# Mutating a nanobody against a Sigma 54 modulation/S30EA-like ribosomal protein

Target, the Umezawaea Sigma 54 modulation/S30EA-like ribosomal protein (possibly one domain): MRHAGQNVIENVQVSLTSKVPGNARDYAVAKIAPLARYAPGSVDLAAVRLTTTAGRRARPLVVAHARLTVNGAGLNAEVTASTYTEAIDQLHDRMRDLLLKSHD

Starting nanobody, numbered sequentially along the chain: EVQLQASGGGLVQPGGSLRLSCAASGITVDTSLMSWYRQAPGKQREVVATIFPGGIPNYQDSVEGRFTISRDMAKNTVYLQMNSLKPEDTAVYFCNARRLSNLREKYWGQGTQVTVSS

Co-folded model of the target and the binder:
């Protein structure tokens, strides 16, 4: 179902811990906002959070979490990857799949 | 101040091509969300194509494969290449920009008329 005129999520809120580079904010907005096209209705909010966690051999990993509110219902996904670009890309793909399945 | 100048519309026969241009100032096309919309008589304005920073475009289903959105960072300009035009593509086309910092704040250009008729 195509919603009238919405091609982007307009309310994308991104929070980053201090260990995540600041330019991750714009990358997250650019990758998450297009998810509107997959939603069965209006997406009122996308809340995105990027943190770090301990990885193997003392390499930190990036944890990316998204919560999308679609017609009052929440969809959540979380991914972990070695870089913020990988984490956000995987988060996008995971959330797209969830949005598409929410029609089933 | 943000200004968007759309041009390139015209009258064309079915199957023809047009390239629309949107020259921007006050906003940078390579770091902004840029879109083309269209509005046919008696219809609501609808999104046709959007290009995001980092570059993967989205298209309305009815134009995918026929239209291509692109940008020229040196000229701070966004294009819509429209091929295989059909009468149902007849509309006023509008350029739209939004900053990633506030996707609710929309900047609009003047419309440019595209007419496809035999």
């Amino acid at each position: 179902m195509r919603h009238a005129g919405q091609n982007v999520i307009e309310n994308v809120q991104v929070s980053l811990t201090s260990k995540v580079p600041g330019n991750a904010r714009d990358y997250a907005v650019a990758k998450i906002a297009p998810l509107a096209r997959y939603a069965p209705g209006s997406v009122d909010l996308a809340a995105v959070r990027l943190t770090t966690t301990a990885g193997r051999r003392a390499r930190p990993l990036v944890v990316a979490h998204a919560r999308l509110t679609v017609n009052g219902a929440g969809l959540n996904a979380e991914v972990t990857a070695s870089t913020y670009t990988e984490a956000i890309d995987q988060l996008h793909d995971r959330m797209r799949d969830l949005l598409l399945k929410s029609h089933d | 101040e943000v200004q968007l100048q759309a041009s390139g519309g015209g009258l064309v026969q079915p199957g023809g091509s047009l390239r629309l241009s949107c020259a921007a100032s006050g906003i940078t096309v390579d770091t902004s969300l840029m879109s083309w919309y269209r509005q046919a008589p008696g219809k609501q304005r609808e999104v046709v194509a959007t290009i995001f920073p980092g570059g993967i475009p989205n298209y309305q289903d009815s134009v995918e494969g026929r239209f291509t959105i692109s940008r020229d960072m040196a000229k701070n300009t966004v294009y819509l290449q429209m091929n295989s035009l059909k009468p149902e593509d007849t509309a006023v086309y509008f350029c739209n920009a939004r900053r990633l910092s506030n996707l609710r704040e929309k900047y609009w250009g003047q419309g440019t008329q595209v007419t496809v008729s035999s």

All structures and binding effects here were computed, and none was measured experimentally.

Trial 1. Predicted binding improved with Val29Ile, Leu33Ile and Leu100Ile. In CDR1, binder position 29 made no lasting contact, and Ile33 rested against target Val8 as leucine had. In CDR3, Ile100 added target Ala30 to its contacts with Asp26 and Val29, perhaps fitting that helix better. Binder Asn58 also gained hydrogen bonds to target Asn7. All three mutations entered the working design.

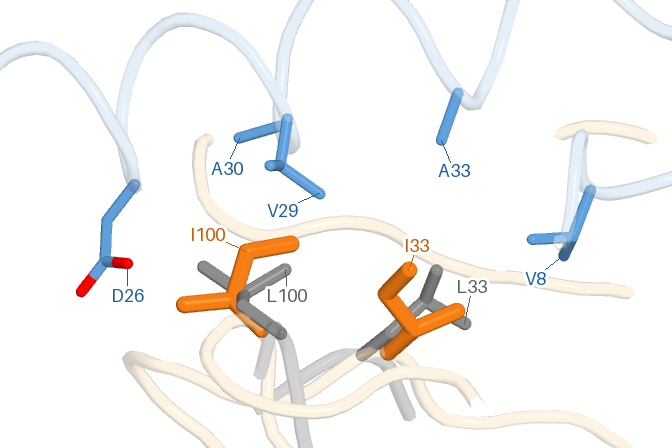
Leu100Ile and Leu33Ile near target Val8, Asp26, Val29 and Ala30, with old side chains gray, new ones orange and target residues blue. Dashes in these pictures mark polar contacts in a single prediction; a bond that most other predictions lack is treated as absent in the text.

Trial 2. With Ile33Leu, Pro57Asp and Tyr59Phe, the binder was predicted to hold the target about as tightly. Leu33 still met target Val8, suggesting that either isomer suited this nonpolar spot. In CDR2, position 57 lost its backbone hydrogen bond to target Arg37, and position 59 stayed peripheral. The working design was unchanged.

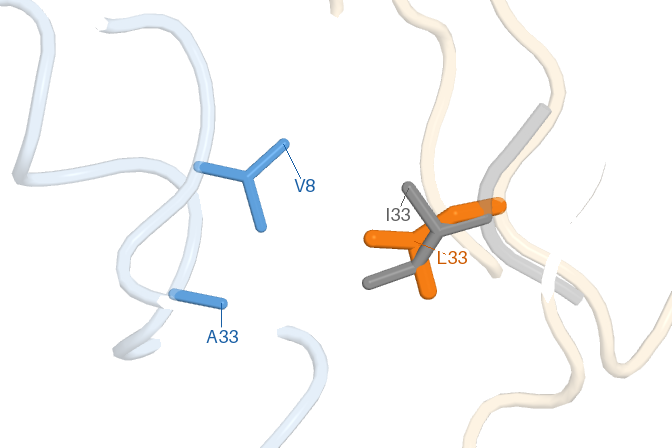
Ile33Leu beside target Val8 and Ala33.

Trial 3. Relative to the working design, Thr50Ser, Phe52Met and Lys106His made the modelled interaction much weaker. The binder shifted. In CDR2, Ser50 kept the hydrogen bond to target Asn7 but, a methyl group shorter, lost the packing. Met52 traded target Val8 and Ala33 for Ala30, and CDR3 His106 reduced a salt bridge with target Glu10 to a hydrogen bond.

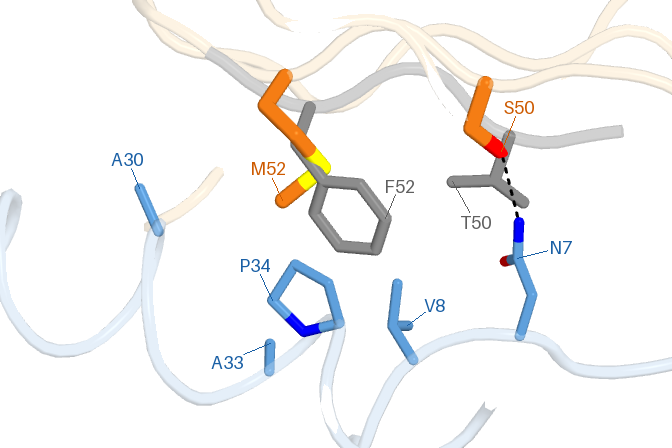
Phe52Met and Thr50Ser with target Asn7, Val8, Ala30, Ala33 and Pro34.

Trial 4. According to the structural model, Ile33Met, Phe52Leu and Arg98Pro greatly decreased binding. The pose moved, and neither Met33 nor Leu52 kept its hold on target Val8. Proline at CDR3 position 98 had no charge to sustain the salt bridge with target Glu10, so both nonpolar and ionic contacts suffered.

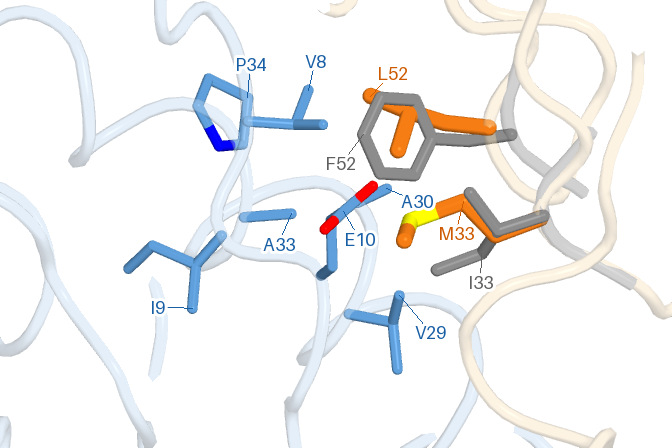
Phe52Leu and Ile33Met near target Val8, Ala30 and Pro34, with the old binder overlaid on the new pose.

Trial 5. Judged against the working design, Asn58Lys, Ser101Lys and Leu103Phe conferred sharply diminished predicted binding. No reliable placement emerged, so the new contacts were unknown. Binder Asn58 had hydrogen-bonded to target Asn7, Pro34 and Arg37, and lysine may have been too long there or repelled by the arginine. In CDR3, Leu103 had lain against target Glu10 and Val29, while Ser101 only grazed target Asp26.

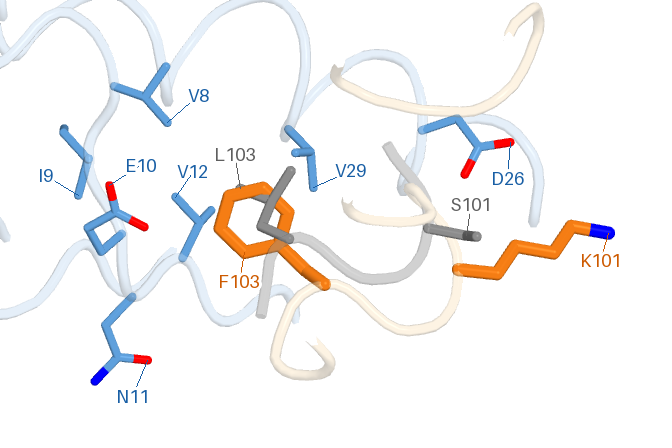
Leu103Phe and Ser101Lys near target Glu10, Asp26 and Val29.

Trial 6. What Thr50Trp, Asn58Leu and Lys106Tyr did to computed binding was weaken it severely. Binder positions 50 and 58 both left target Asn7 as the pose changed. Trp50 and Tyr106 instead hydrogen-bonded to target Asp26, and Leu58 met target Glu10. A bulky ring and a nonpolar leucine probably could not replace the small polar pair at Asn7.

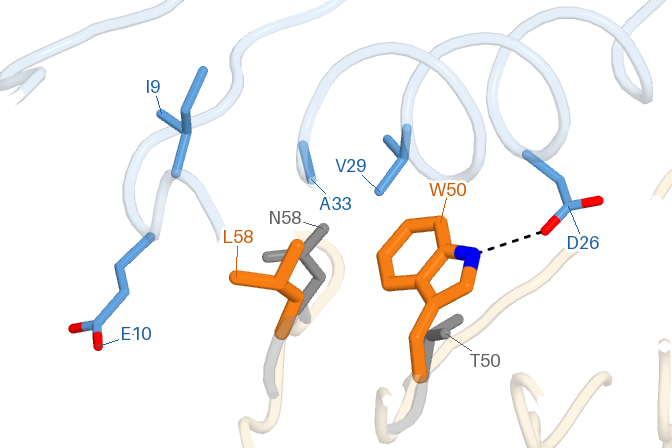
Asn58Leu and Thr50Trp near target Glu10, Asp26 and Val29, with the old binder overlaid on the new pose.

Trial 7. Predicted binding improved with Thr31Ser, Gly55Asp and Pro57Thr. None of the new residues, in CDR1 and CDR2, touched the target consistently, and position 57 gave up its backbone hydrogen bond to target Arg37. The contacts did not explain the gain. All three mutations were carried into the working design.

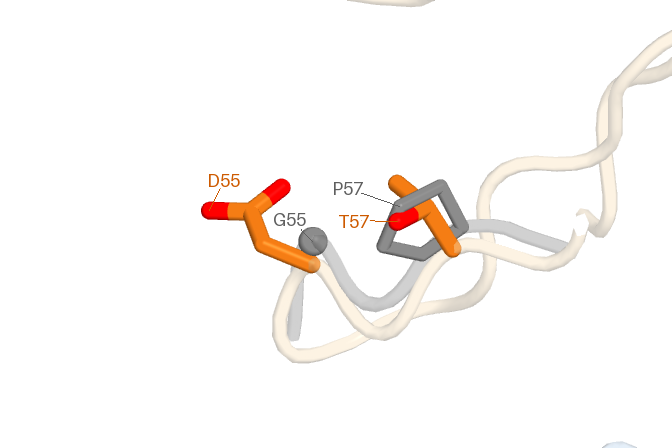
Pro57Thr and Gly55Asp, with no target residue near enough to draw.

Trial 8. With Ile33Lys, Phe52Trp and Leu103Met, the binder was predicted to bind far less tightly. It could not be placed with confidence. Binder Ile33 and Phe52 had shared target Val8, and a charge or a larger ring may have disrupted that nonpolar cluster. The part played by Met103 could not be separated.

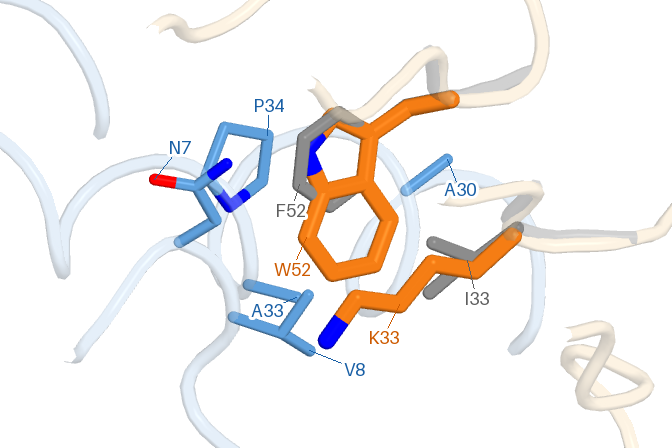
Phe52Trp and Ile33Lys near target Val8, Ala33 and Pro34, with the variant overlaid on the earlier pose.

Trial 9. Relative to the working design, Ile33Pro, Phe52Leu and Lys106Arg made the predicted interaction much weaker. Arg106 preserved the salt bridge to target Glu10, but Pro33 lost contact and Leu52 reached only target Pro34. Uncovering target Val8, along with a looser hold of binder Asn58 on target Asn7, was the likelier cause.

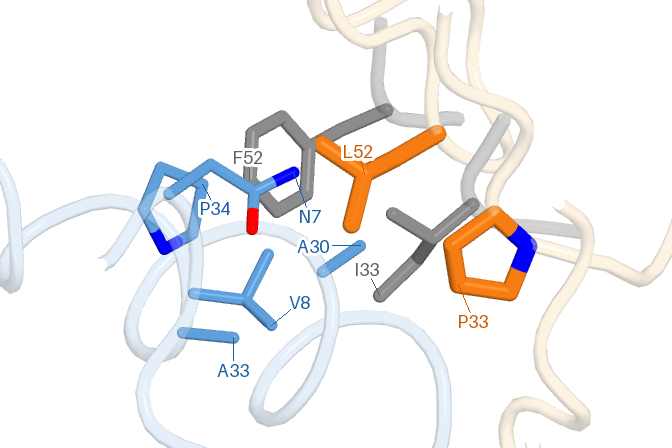
Phe52Leu and Ile33Pro near target Asn7, Val8 and Pro34.

Trial 10. According to the structural model, Asp30Ser, Ile100Leu and Lys106Gln left binding essentially unaffected. Binder position 30 stayed clear of the target, and Leu100 covered the same three helix residues as isoleucine. Gln106 lost the salt bridge to target Glu10, which therefore seemed dispensable, perhaps because binder Arg98 supplied another. The working design stayed as it was.

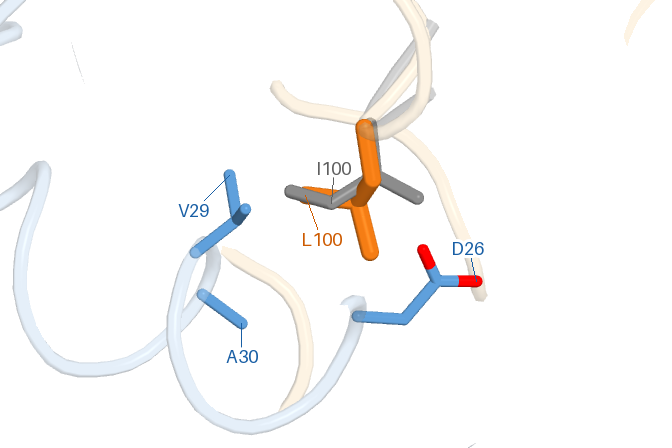
Ile100Leu against target Asp26, Val29 and Ala30.

Trial 11. Judged against the working design, Ile33Val, Pro53Thr and Leu103Met conferred diminished predicted binding. The shorter Val33 scarcely reached target Val8, and Thr53 in CDR2 only brushed target Ala30, where proline had sat closely. Met103 retained leucine's partners, so thinner packing at the other two positions was the more plausible cost.

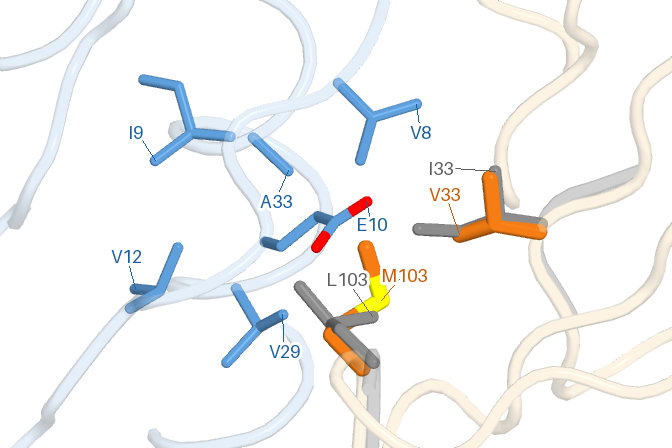
Leu103Met and Ile33Val near target Val8, Glu10 and Val29.

Trial 12. What Ile33Leu, Asn58Gln and Ile100Leu did to modelled binding was weaken it greatly. Gln58, one methylene longer, kept a hydrogen bond to the backbone of target Pro34 but lost every contact with target Asn7. Leu33 stayed on target Val8, while Leu100 let go of target Ala30. Both leucines had been tolerated in trials 2 and 10, which pointed to the glutamine without isolating it.

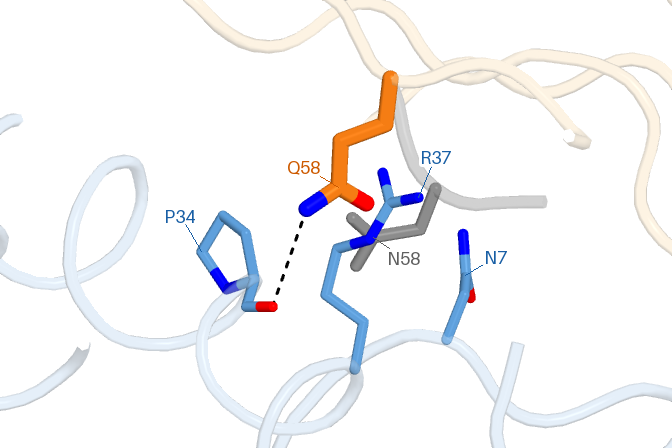
Asn58Gln with target Asn7, Pro34 and Arg37.

Trial 13. Predicted binding worsened drastically with Ile33Asn, Asn58Lys and Arg104Tyr. As in the earlier trial with Lys58, no dependable pose was found. The mutations removed a nonpolar partner of target Val8 and the asparagine that bonded to target Asn7. Arg104 in CDR3 had only skimmed target Asn11.

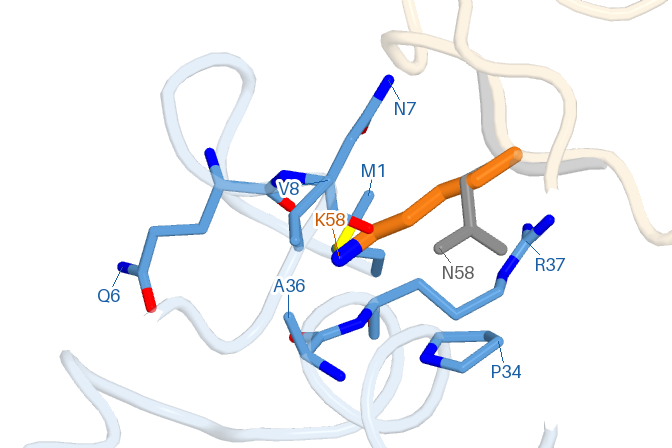
Asn58Lys near target Asn7, Pro34 and Arg37, with the variant overlaid on the earlier pose.

Trial 14. With Tyr59Asp, Arg98Pro and Leu103Phe, the binder was expected to bind far less tightly. Its placement was again uncertain. Binder Tyr59 had been marginal, but Arg98 and Leu103 had both engaged target Glu10. Losing the charge, constraining CDR3 with proline or crowding it with a ring could each have contributed.

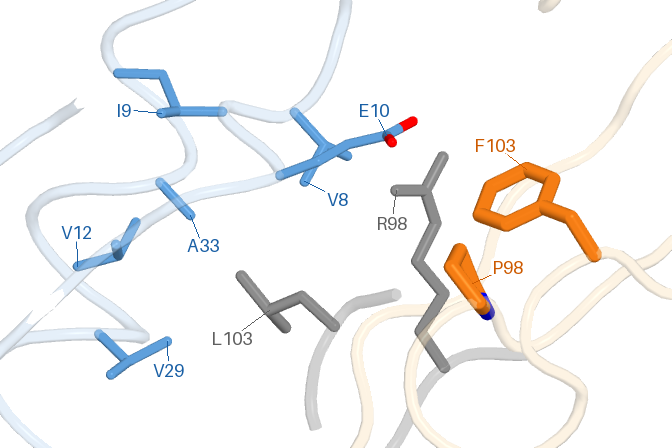
Leu103Phe and Arg98Pro near target Val8, Glu10 and Val29, with the variant overlaid on the earlier pose.

Trial 15. Relative to the working design, Ser101Thr, Arg104Tyr and Lys106Leu made the computed interaction much weaker. Thr101 grazed target Asp26, Tyr104 leaned on target Glu10, and Leu106 lost the salt bridge to it. Trial 10 had tolerated losing that bridge, so the contacts explained little. Removing two positive charges near the glutamate may have mattered.

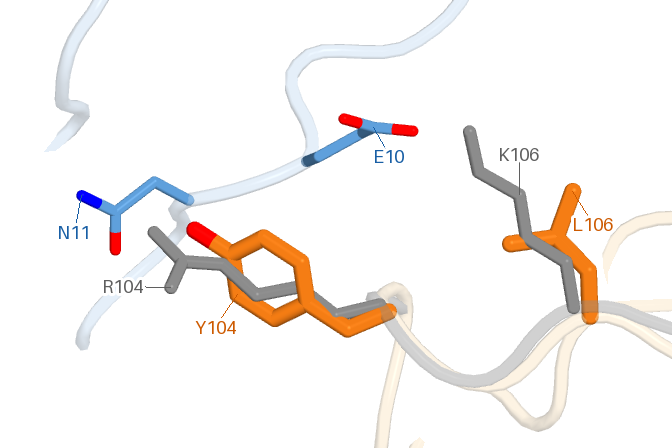
Arg104Tyr and Lys106Leu beside target Glu10 and Asn11.

Trial 16. According to the structural model, Phe52Tyr, Ile56Asp and Thr57Val decreased binding. Tyr52 hydrogen-bonded to the backbone of target Asn7 but left Val8 and Ala33, while binder Asn58 lost its own bonds to Asn7. Asp56 gave up isoleucine's packing against target Lys31 and Pro34, and Val57 hardly met target Arg37. Added polarity seemed a poor exchange for nonpolar contact.

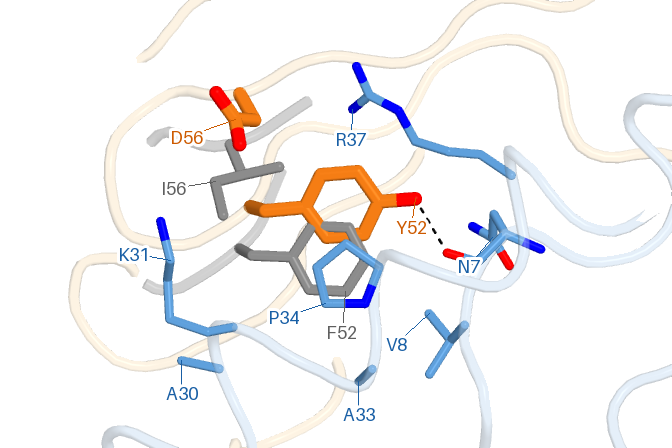
Phe52Tyr and Ile56Asp with target Asn7, Val8, Lys31 and Pro34.

Trial 17. Judged against the working design, Phe52Leu, Asn58Gln and Arg98Tyr conferred greatly diminished predicted binding. In an altered pose, Leu52 kept only target Pro34, and Gln58 bonded to target Arg37 without reaching Asn7. Tyr98 lay against target Val8 and Glu10 but could form no salt bridge.

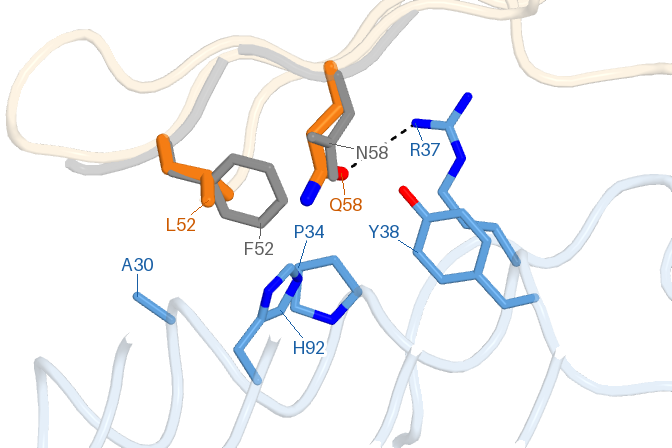
Asn58Gln and Phe52Leu near target Pro34 and Arg37, with the old binder overlaid on the new pose.

Trial 18. What Ile33Leu, Thr50Ser and Asn58Leu did to predicted binding was weaken it severely. Leu33 retained target Val8, but Ser50 kept only its hydrogen bond to target Asn7. Leu58 touched target Pro34 and Arg37 with none of asparagine's hydrogen bonds. The binder shifted, probably because its grip on Asn7 had loosened.

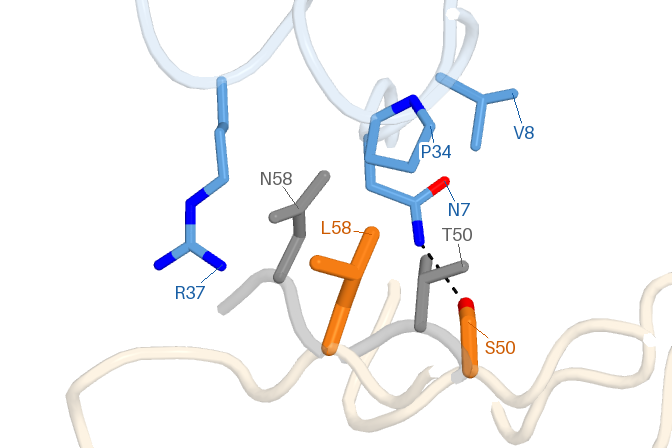
Asn58Leu and Thr50Ser with target Asn7, Val8, Pro34 and Arg37.

The best design came from trial 7 and carried Val29Ile, Thr31Ser, Leu33Ile, Gly55Asp, Pro57Thr and Leu100Ile. It had a confidently modelled interface and was predicted to bind far better than the starting nanobody.

Final sequence: EVQLQASGGGLVQPGGSLRLSCAASGITIDSSIMSWYRQAPGKQREVVATIFPGDITNYQDSVEGRFTISRDMAKNTVYLQMNSLKPEDTAVYFCNARRISNLREKYWGQGTQVTVSS

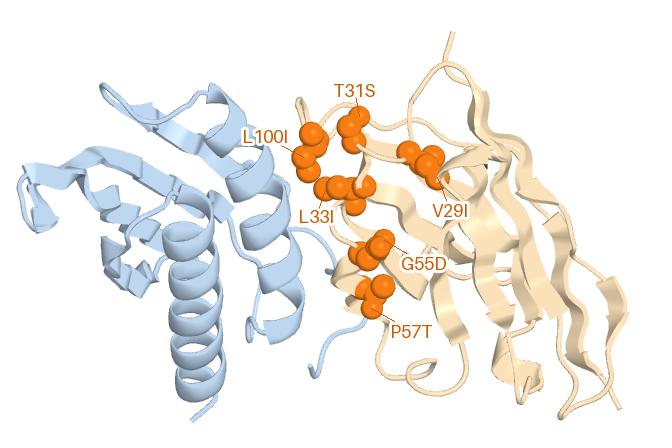
The whole final complex, with the target pale blue, the binder pale orange and side chains that differ from the start as orange spheres.

The predictions favored a binder spanning the target's Asn7–Glu10 loop and the helix from Asp26 to Arg37, although grouped mutations left each position's role an inference. Target Asn7 called for small hydrogen-bonding partners, binder Thr50 and Asn58, with framework Val47 alongside. The nonpolar patch of target Val8, Ala33 and Pro34 suited phenylalanine at binder position 52 and isoleucine or leucine at 33. Every variant that replaced Thr50, Phe52 or Asn58 fared worse, even when the substitution was conservative.

Along the helix, the models favored nonpolar binder residues: Pro53, Ile56, Leu103 and isoleucine or leucine at 100. Target Glu10 paired with binder Arg98, while the second salt bridge from Lys106 appeared more expendable, and framework Glu64 paired with target Arg37. The changes to avoid were shorter, polar or charged residues at binder position 33, bulk at 50, longer or nonpolar side chains at 58, and loss of the arginine at 98.